The target is an anti-sigma factor antagonist from Ignavibacteriota: MDIKIEEKYNSVVVHLRGKLFGGPFAEELNNALHKLLDEDKTNIVLDLDGVTVLNSSGFGILVASYTTVKNGGGELKLARISNKIEGLLSITKLNQIFEQYPTIEEALKSFG

The starting design was a minibinder of 70 residues: GMFERVFDEYEKALVKLLYYADRAIRARDGRERERYARLYNKTFDELMYHLDLLLRALEREERREERERQ

Folding the sequences together gives this model.
Amino acid sequence: MDIKIEEKYNSVVVHLRGKLFGGPFAEELNNALHKLLDEDKTNIVLDLDGVTVLNSSGFGILVASYTTVKNGGGELKLARISNKIEGLLSITKLNQIFEQYPTIEEALKSFG
Amino acid sequence: GMFERVFDEYEKALVKLLYYADRAIRARDGRERERYARLYNKTFDELMYHLDLLLRALEREERREERERQ
Repeated sequence: MDIKIEEKYNSVVVHLRGKLFGGPFAEELNNALHKLLDEDKTNIVLDLDGVTVLNSSGFGILVASYTTVKNGGGELKLARISNKIEGLLSITKLNQIFEQYPTIEEALKSFG
Repeated sequence: GMFERVFDEYEKALVKLLYYADRAIRARDGRERERYARLYNKTFDELMYHLDLLLRALEREERREERERQ
């Protein structure tokens, strides 16, 4: 599982690639989010285009990421979610927590 | 049914989780913040337990439907 950080004018895009399971990846993502928040980079987009598999621990990582960013005074948004993951977010009511966008551009524009 | 009961427990946990997260952010001192953080962590475990049950149930239904098409 790989994390790539891309800084924009007033936002940061965090690209995730691979299988979103718990363990070392959860710690790596959490550390990256804390670092961004410490640098006052509070408009954060998680790009899920590269995420192929998401289990319950992966949803846990997303919820934990949400609360980490909110606690740091930021906003966390999701971009480029597969139809299957979108359906699972809807069924689990997690779509009420996460703002979701089909493109990174739309997510970036929402920080207005 | 069982699915509906698990879903109800999941939703209750989700509402509590968000409430405790908000209370921890708004806490007036470190003792209060720690109290809500502990409640948040406990509720997170409850949420993950029920979420896991829901996702397993959805997977079983998907496999059953695939067998019926074959």

The site was a largely helical face of the target, covered by two binder helices. On helix 1, binder F7, Y10 and E11 met target T92 and K93, binder L14 and L18 lay against target L94 and I97, and binder I25 reached target N71. Helix 2, from Y40 to L58, ran across target T67, V63, G60, F59 and S56 to T92 and I91. Every structure and outcome here was computed, and nothing was measured. Each mutant was made from the best design so far, called the parent.

Versus the parent, the D52T+L55S mutant was predicted to be the weaker binder. On helix 2, D52 had hydrogen-bonded to target S56, and L55 had rested on target S56 and F59. The mutant could not be placed reliably. Its shorter side chains may have fallen short of this patch, though neither edit could be blamed alone.

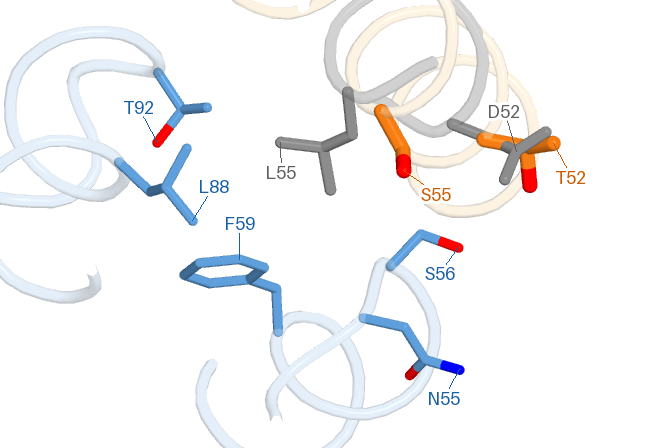
D52T+L55S is overlaid on the parent's pose beside target N55, S56, F59, L88 and T92, with old side chains gray, new ones orange and target residues blue. Each close-up shows one of several predicted models, with close polar atoms joined by dashes; a bond that most other predictions lack is treated as absent in the text.

The binder with Y10T+L58Y was expected to underperform the parent. Y10 on helix 1 had touched target T92 and hydrogen-bonded to its backbone, while L58 on helix 2 had met target I91. No dependable pose emerged. Threonine was perhaps too short for that bond, or tyrosine too bulky at binder position 58.

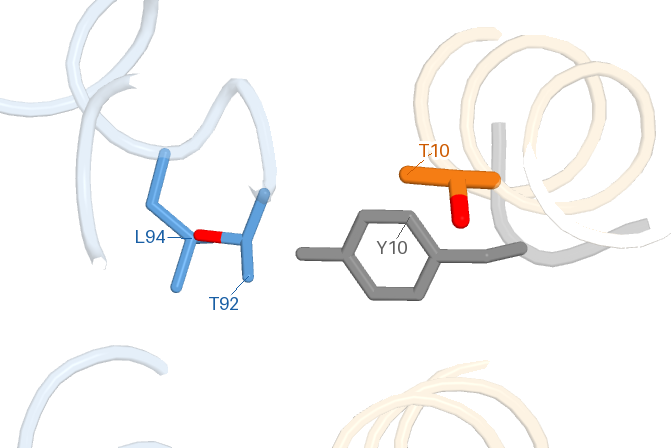
Y10T is overlaid on the parent's pose beside target T92 and L94.

The V6A mutant bound the target worse in the prediction. V6 on helix 1 had made no consistent target contact, and the mutant's placement was uncertain, so the contacts did not explain the loss.

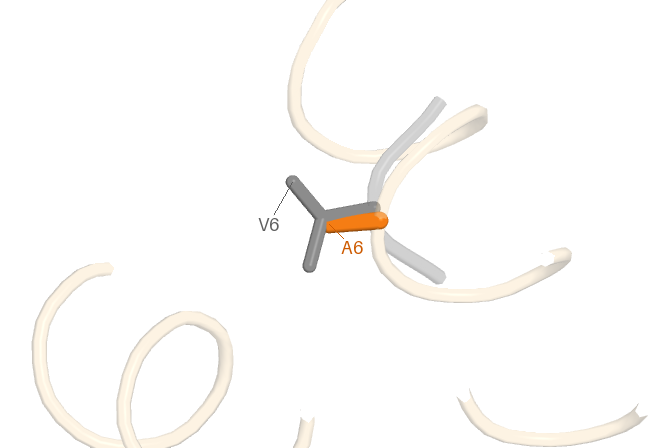
V6A is shown with no target residue near enough to draw.

Set against the parent, the L55Q mutant had inferior computed binding and no well-defined pose. The edit put a polar amide where leucine had covered target S56 and F59. Together with the earlier serine, this suggested that the target's aromatic ring prefers a nonpolar neighbor.

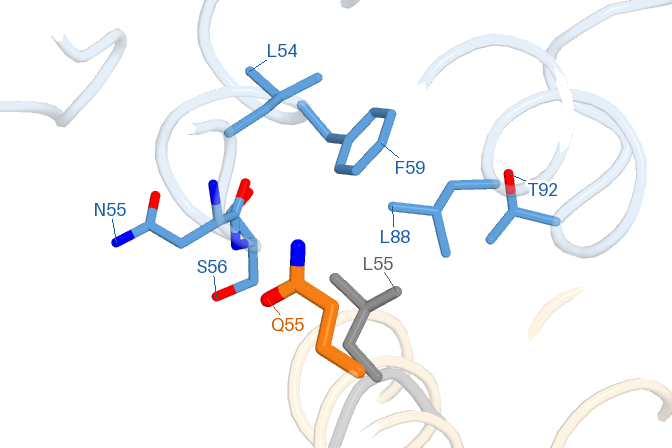
L55Q is overlaid on the parent's pose among target L54, N55, S56, F59, L88 and T92.

Compared with the parent, E11I was modelled as the weaker binder. E11 on helix 1 had lain against target loop residue K93 and formed a salt bridge with it. Isoleucine cannot pair with a charge, a plausible cause, although the mutant's own contacts were unresolved.

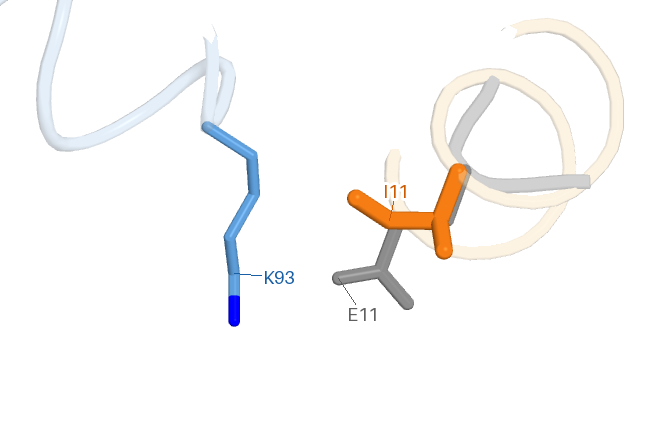
E11I is overlaid on the parent's pose next to target K93.

The binder with A21M was predicted to outbind the parent. A21 on helix 1 had only grazed target T67 and N71, whereas methionine settled against target Y66 and T67. Its long, flexible, nonpolar side chain probably filled space that alanine left open, outweighing the loss of packing between binder E11 and target K93. A21M was carried forward.

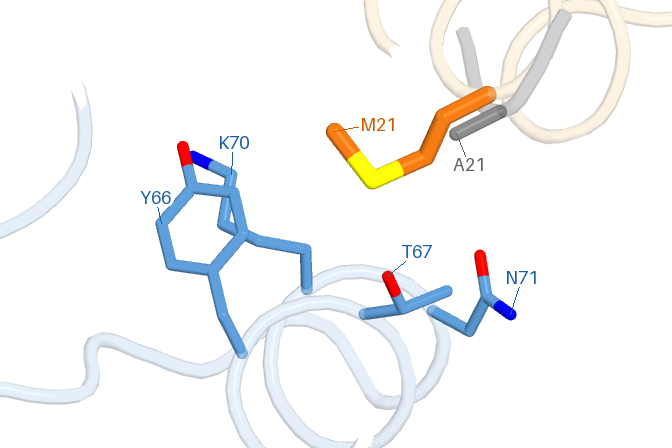
A21M is shown with target Y66, T67, K70 and N71.

The L17I+F44M mutant was expected to bind worse than the new parent. L17 on helix 1 had just brushed target V63, while F44 on helix 2 had covered target G60, V63 and A64. Glycine and alanine leave a shallow surface that may suit a flat ring better than methionine, but the pose was uncertain and the edits were not tested separately.

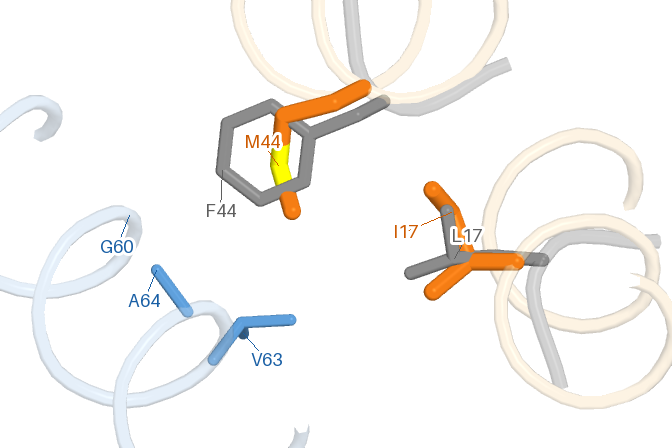
L17I+F44M is shown with target G60, V63 and A64.

When Y10H+L18I was set against the parent, its modelled binding was superior. Both helix 1 positions kept their roles: H10 touched target T92 and hydrogen-bonded to its backbone, and I18 stayed on target I97. Binder L14 regained contact with target L94, and binder L51 now reached it too. The smaller ring or the altered branching may have let the helices seat more closely. Both edits were kept.

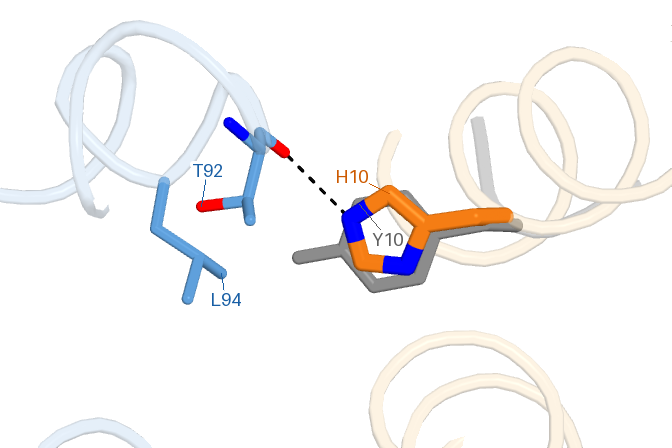
Y10H is shown with target T92 and L94.

Versus the parent, the A24Y mutant was predicted to be the stronger binder. A24 on helix 1 had lacked a regular partner, but tyrosine reached target N71, and binder R33 on helix 2 gained a hydrogen bond to the same residue. The large ring seemingly extended the interface around this polar amide. A24Y joined the parent.

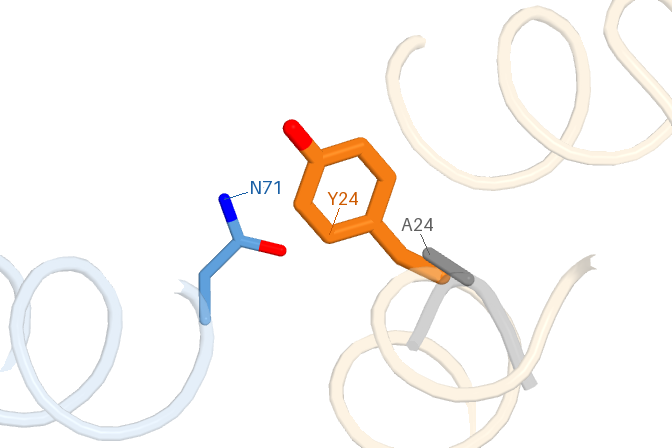
A24Y is shown with target N71.

The binder with D52L was computed to underperform the parent by a wide margin, and it had no reliable pose. Leucine is branched like aspartate but cannot hydrogen-bond to the hydroxyl of target S56, which pointed to a need for polar chemistry at this spot on helix 2.

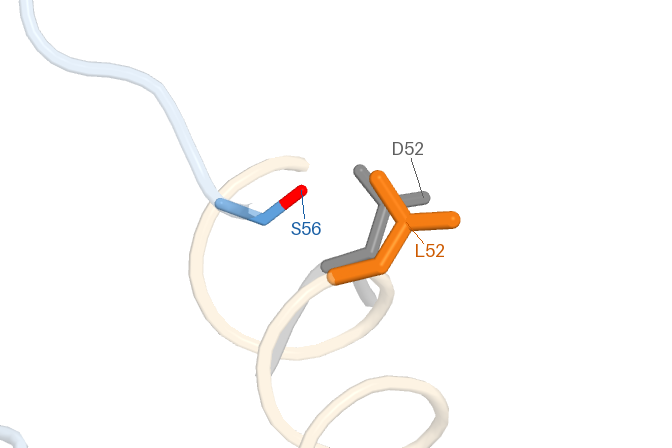
D52L is shown with target S56.

The D52Q mutant bound far worse than the parent in the prediction, again with its placement unresolved. Glutamine can form hydrogen bonds, so polarity alone was apparently insufficient. With threonine and leucine also disfavored, the former in a pair of edits, the contact with target S56 seemed to depend on aspartate's particular reach, its charge or both.

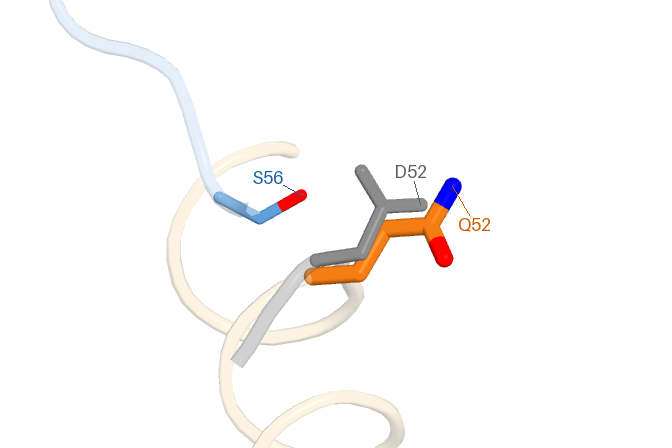
D52Q is shown with target S56.

Set against the parent, K16R had about the same predicted binding. Neither lysine nor arginine at this helix 1 position engaged the target consistently, and the positive charge was preserved, so little had changed. The parent kept K16.

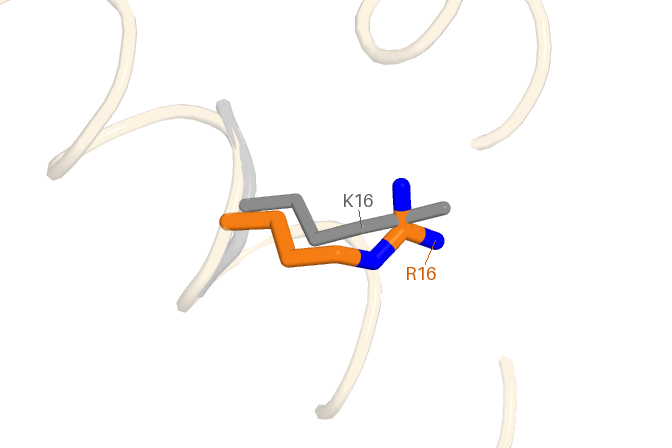
K16R is shown with no target residue close enough to include.

Compared with the parent, M21F+R33L was modelled as much the weaker binder. It replaced the methionine lying on target Y66 and T67 and removed the arginine that hydrogen-bonded to target N71. No clear pose remained. A rigid ring may have fitted poorly where a flexible chain had sat, the lost bond may have mattered, or both.

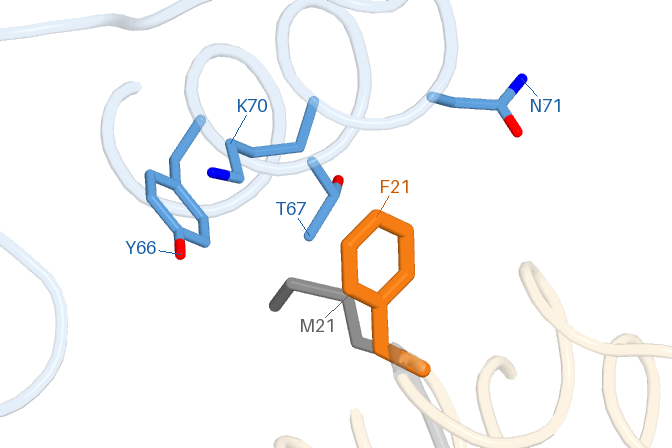
M21F is shown with target Y66, T67, K70 and N71.

The binder with L14A+L58I was expected to fall far short of the parent. L14 on helix 1 had nestled among target K93, L94 and I97, and L58 on helix 2 had touched target I91. Alanine probably left a gap in that largely nonpolar patch, but the mutant could not be placed with confidence, and L58I may have contributed.

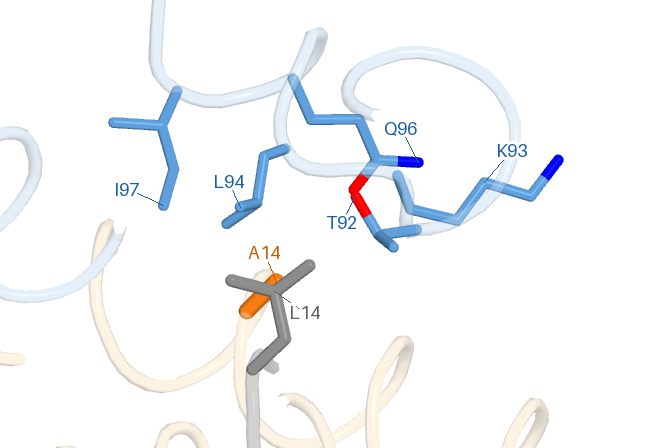
L14A is shown with target T92, K93, L94, Q96 and I97.

The E4Q+F7K mutant was predicted to bind better than the parent. Early in helix 1, neither E4 nor Q4 held a target contact. F7 had leaned on target K93, whereas K7 only skimmed target I91. These contacts did not account for the gain, although the pair did make the binder's net charge more positive. Both edits were carried forward.

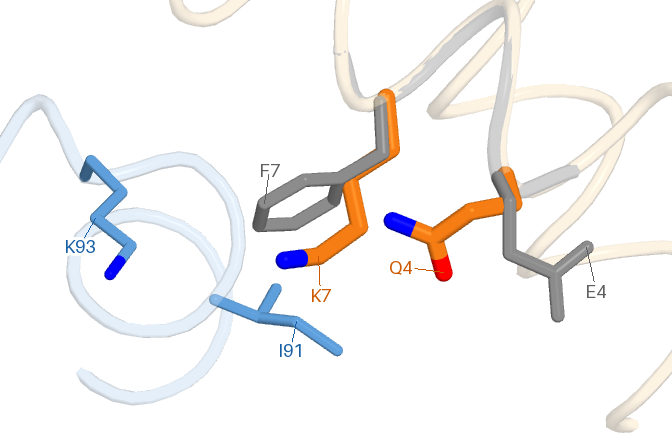
E4Q+F7K is shown with target I91 and K93.

When D45P was set against the parent, its computed binding was much the same. Neither residue at this helix 2 position made lasting contact with the target, though binder L14 lost its contact with target I97. Proline usually strains a helix, but no clear penalty appeared here. The edit was not kept.

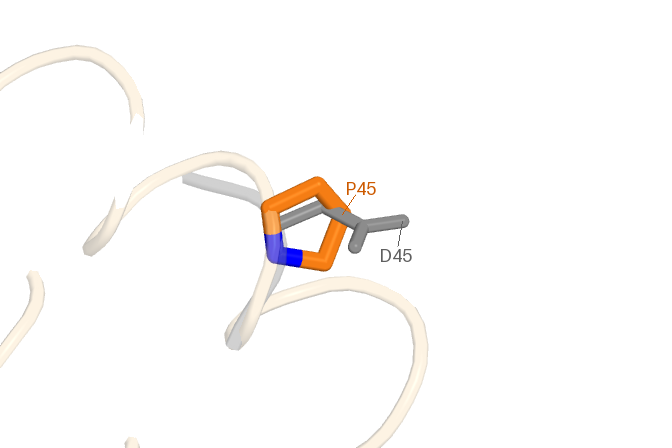
D45P is shown with no target residue in drawing range.

Versus the parent, R33Q+F44Y was predicted to be a far weaker binder. On helix 2, Q33 lost arginine's hydrogen bond to target N71. Y44 stayed on target G60 and V63 and gained a hydrogen bond to the G60 backbone, but no longer touched target A64. The new bond evidently did not offset the other changes, and either edit could have been responsible.

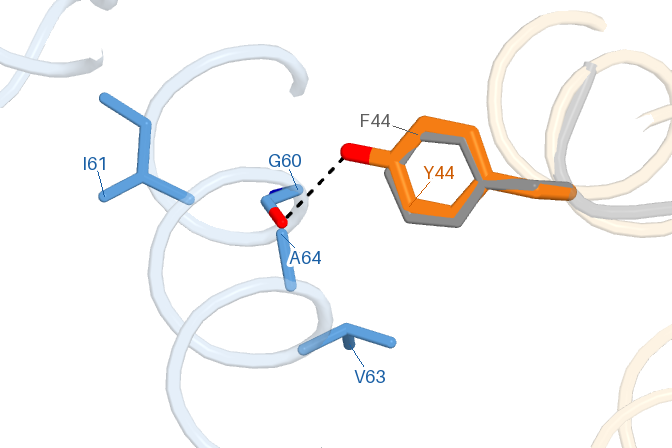
F44Y is shown with target G60, I61, V63 and A64.

The best design overall carried E4Q+F7K+Y10H+L18I+A21M+A24Y, had a confidently modelled interface and was predicted to bind far better than the start: GMFQRVKDEHEKALVKLIYYMDRYIRARDGRERERYARLYNKTFDELMYHLDLLLRALEREERREERERQ

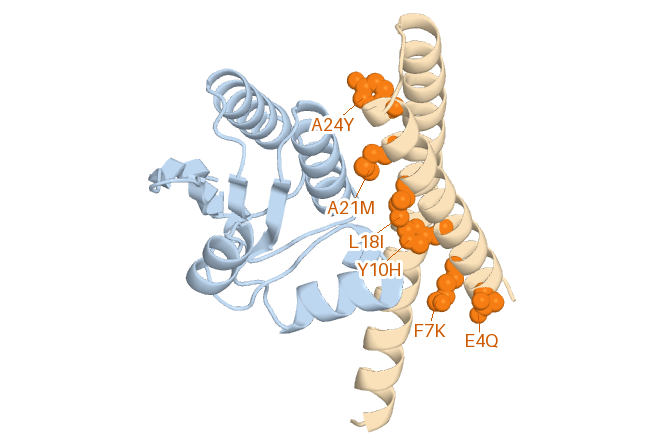
The whole final complex is shown with the target pale blue, the binder pale orange and the side chains that differ from the start as orange spheres.

For this target, the predictions favored a nonpolar interface with well-placed hydrogen bonds around it. Binder L14 and I18 covered the patch around target L94 and I97, binder F44 lay over target G60, V63 and A64, and binder L51 and L55 covered target F59. A long, flexible methionine at binder position 21 suited target Y66 and T67, and tyrosine at 24 suited target N71; these were the gains traced to single edits. Among the polar contacts, the best supported was binder D52 with target S56. The others paired binder H10 with the target T92 backbone, binder R33 with target N71, and binder Y40, which was never edited, with target T67.

The predictions argued against replacing binder D52, putting a polar residue at 55, trimming V6 to alanine or exchanging E11 for isoleucine, even though the E11 salt bridge was absent from the final model. Evidence from paired edits also advised caution about very small side chains at binder positions 10 and 14, a rigid ring at 21, and substitutes for R33, F44 or L58. Binder positions 16 and 45, which had no regular target partner, tolerated the edits tried but offered no predicted gain.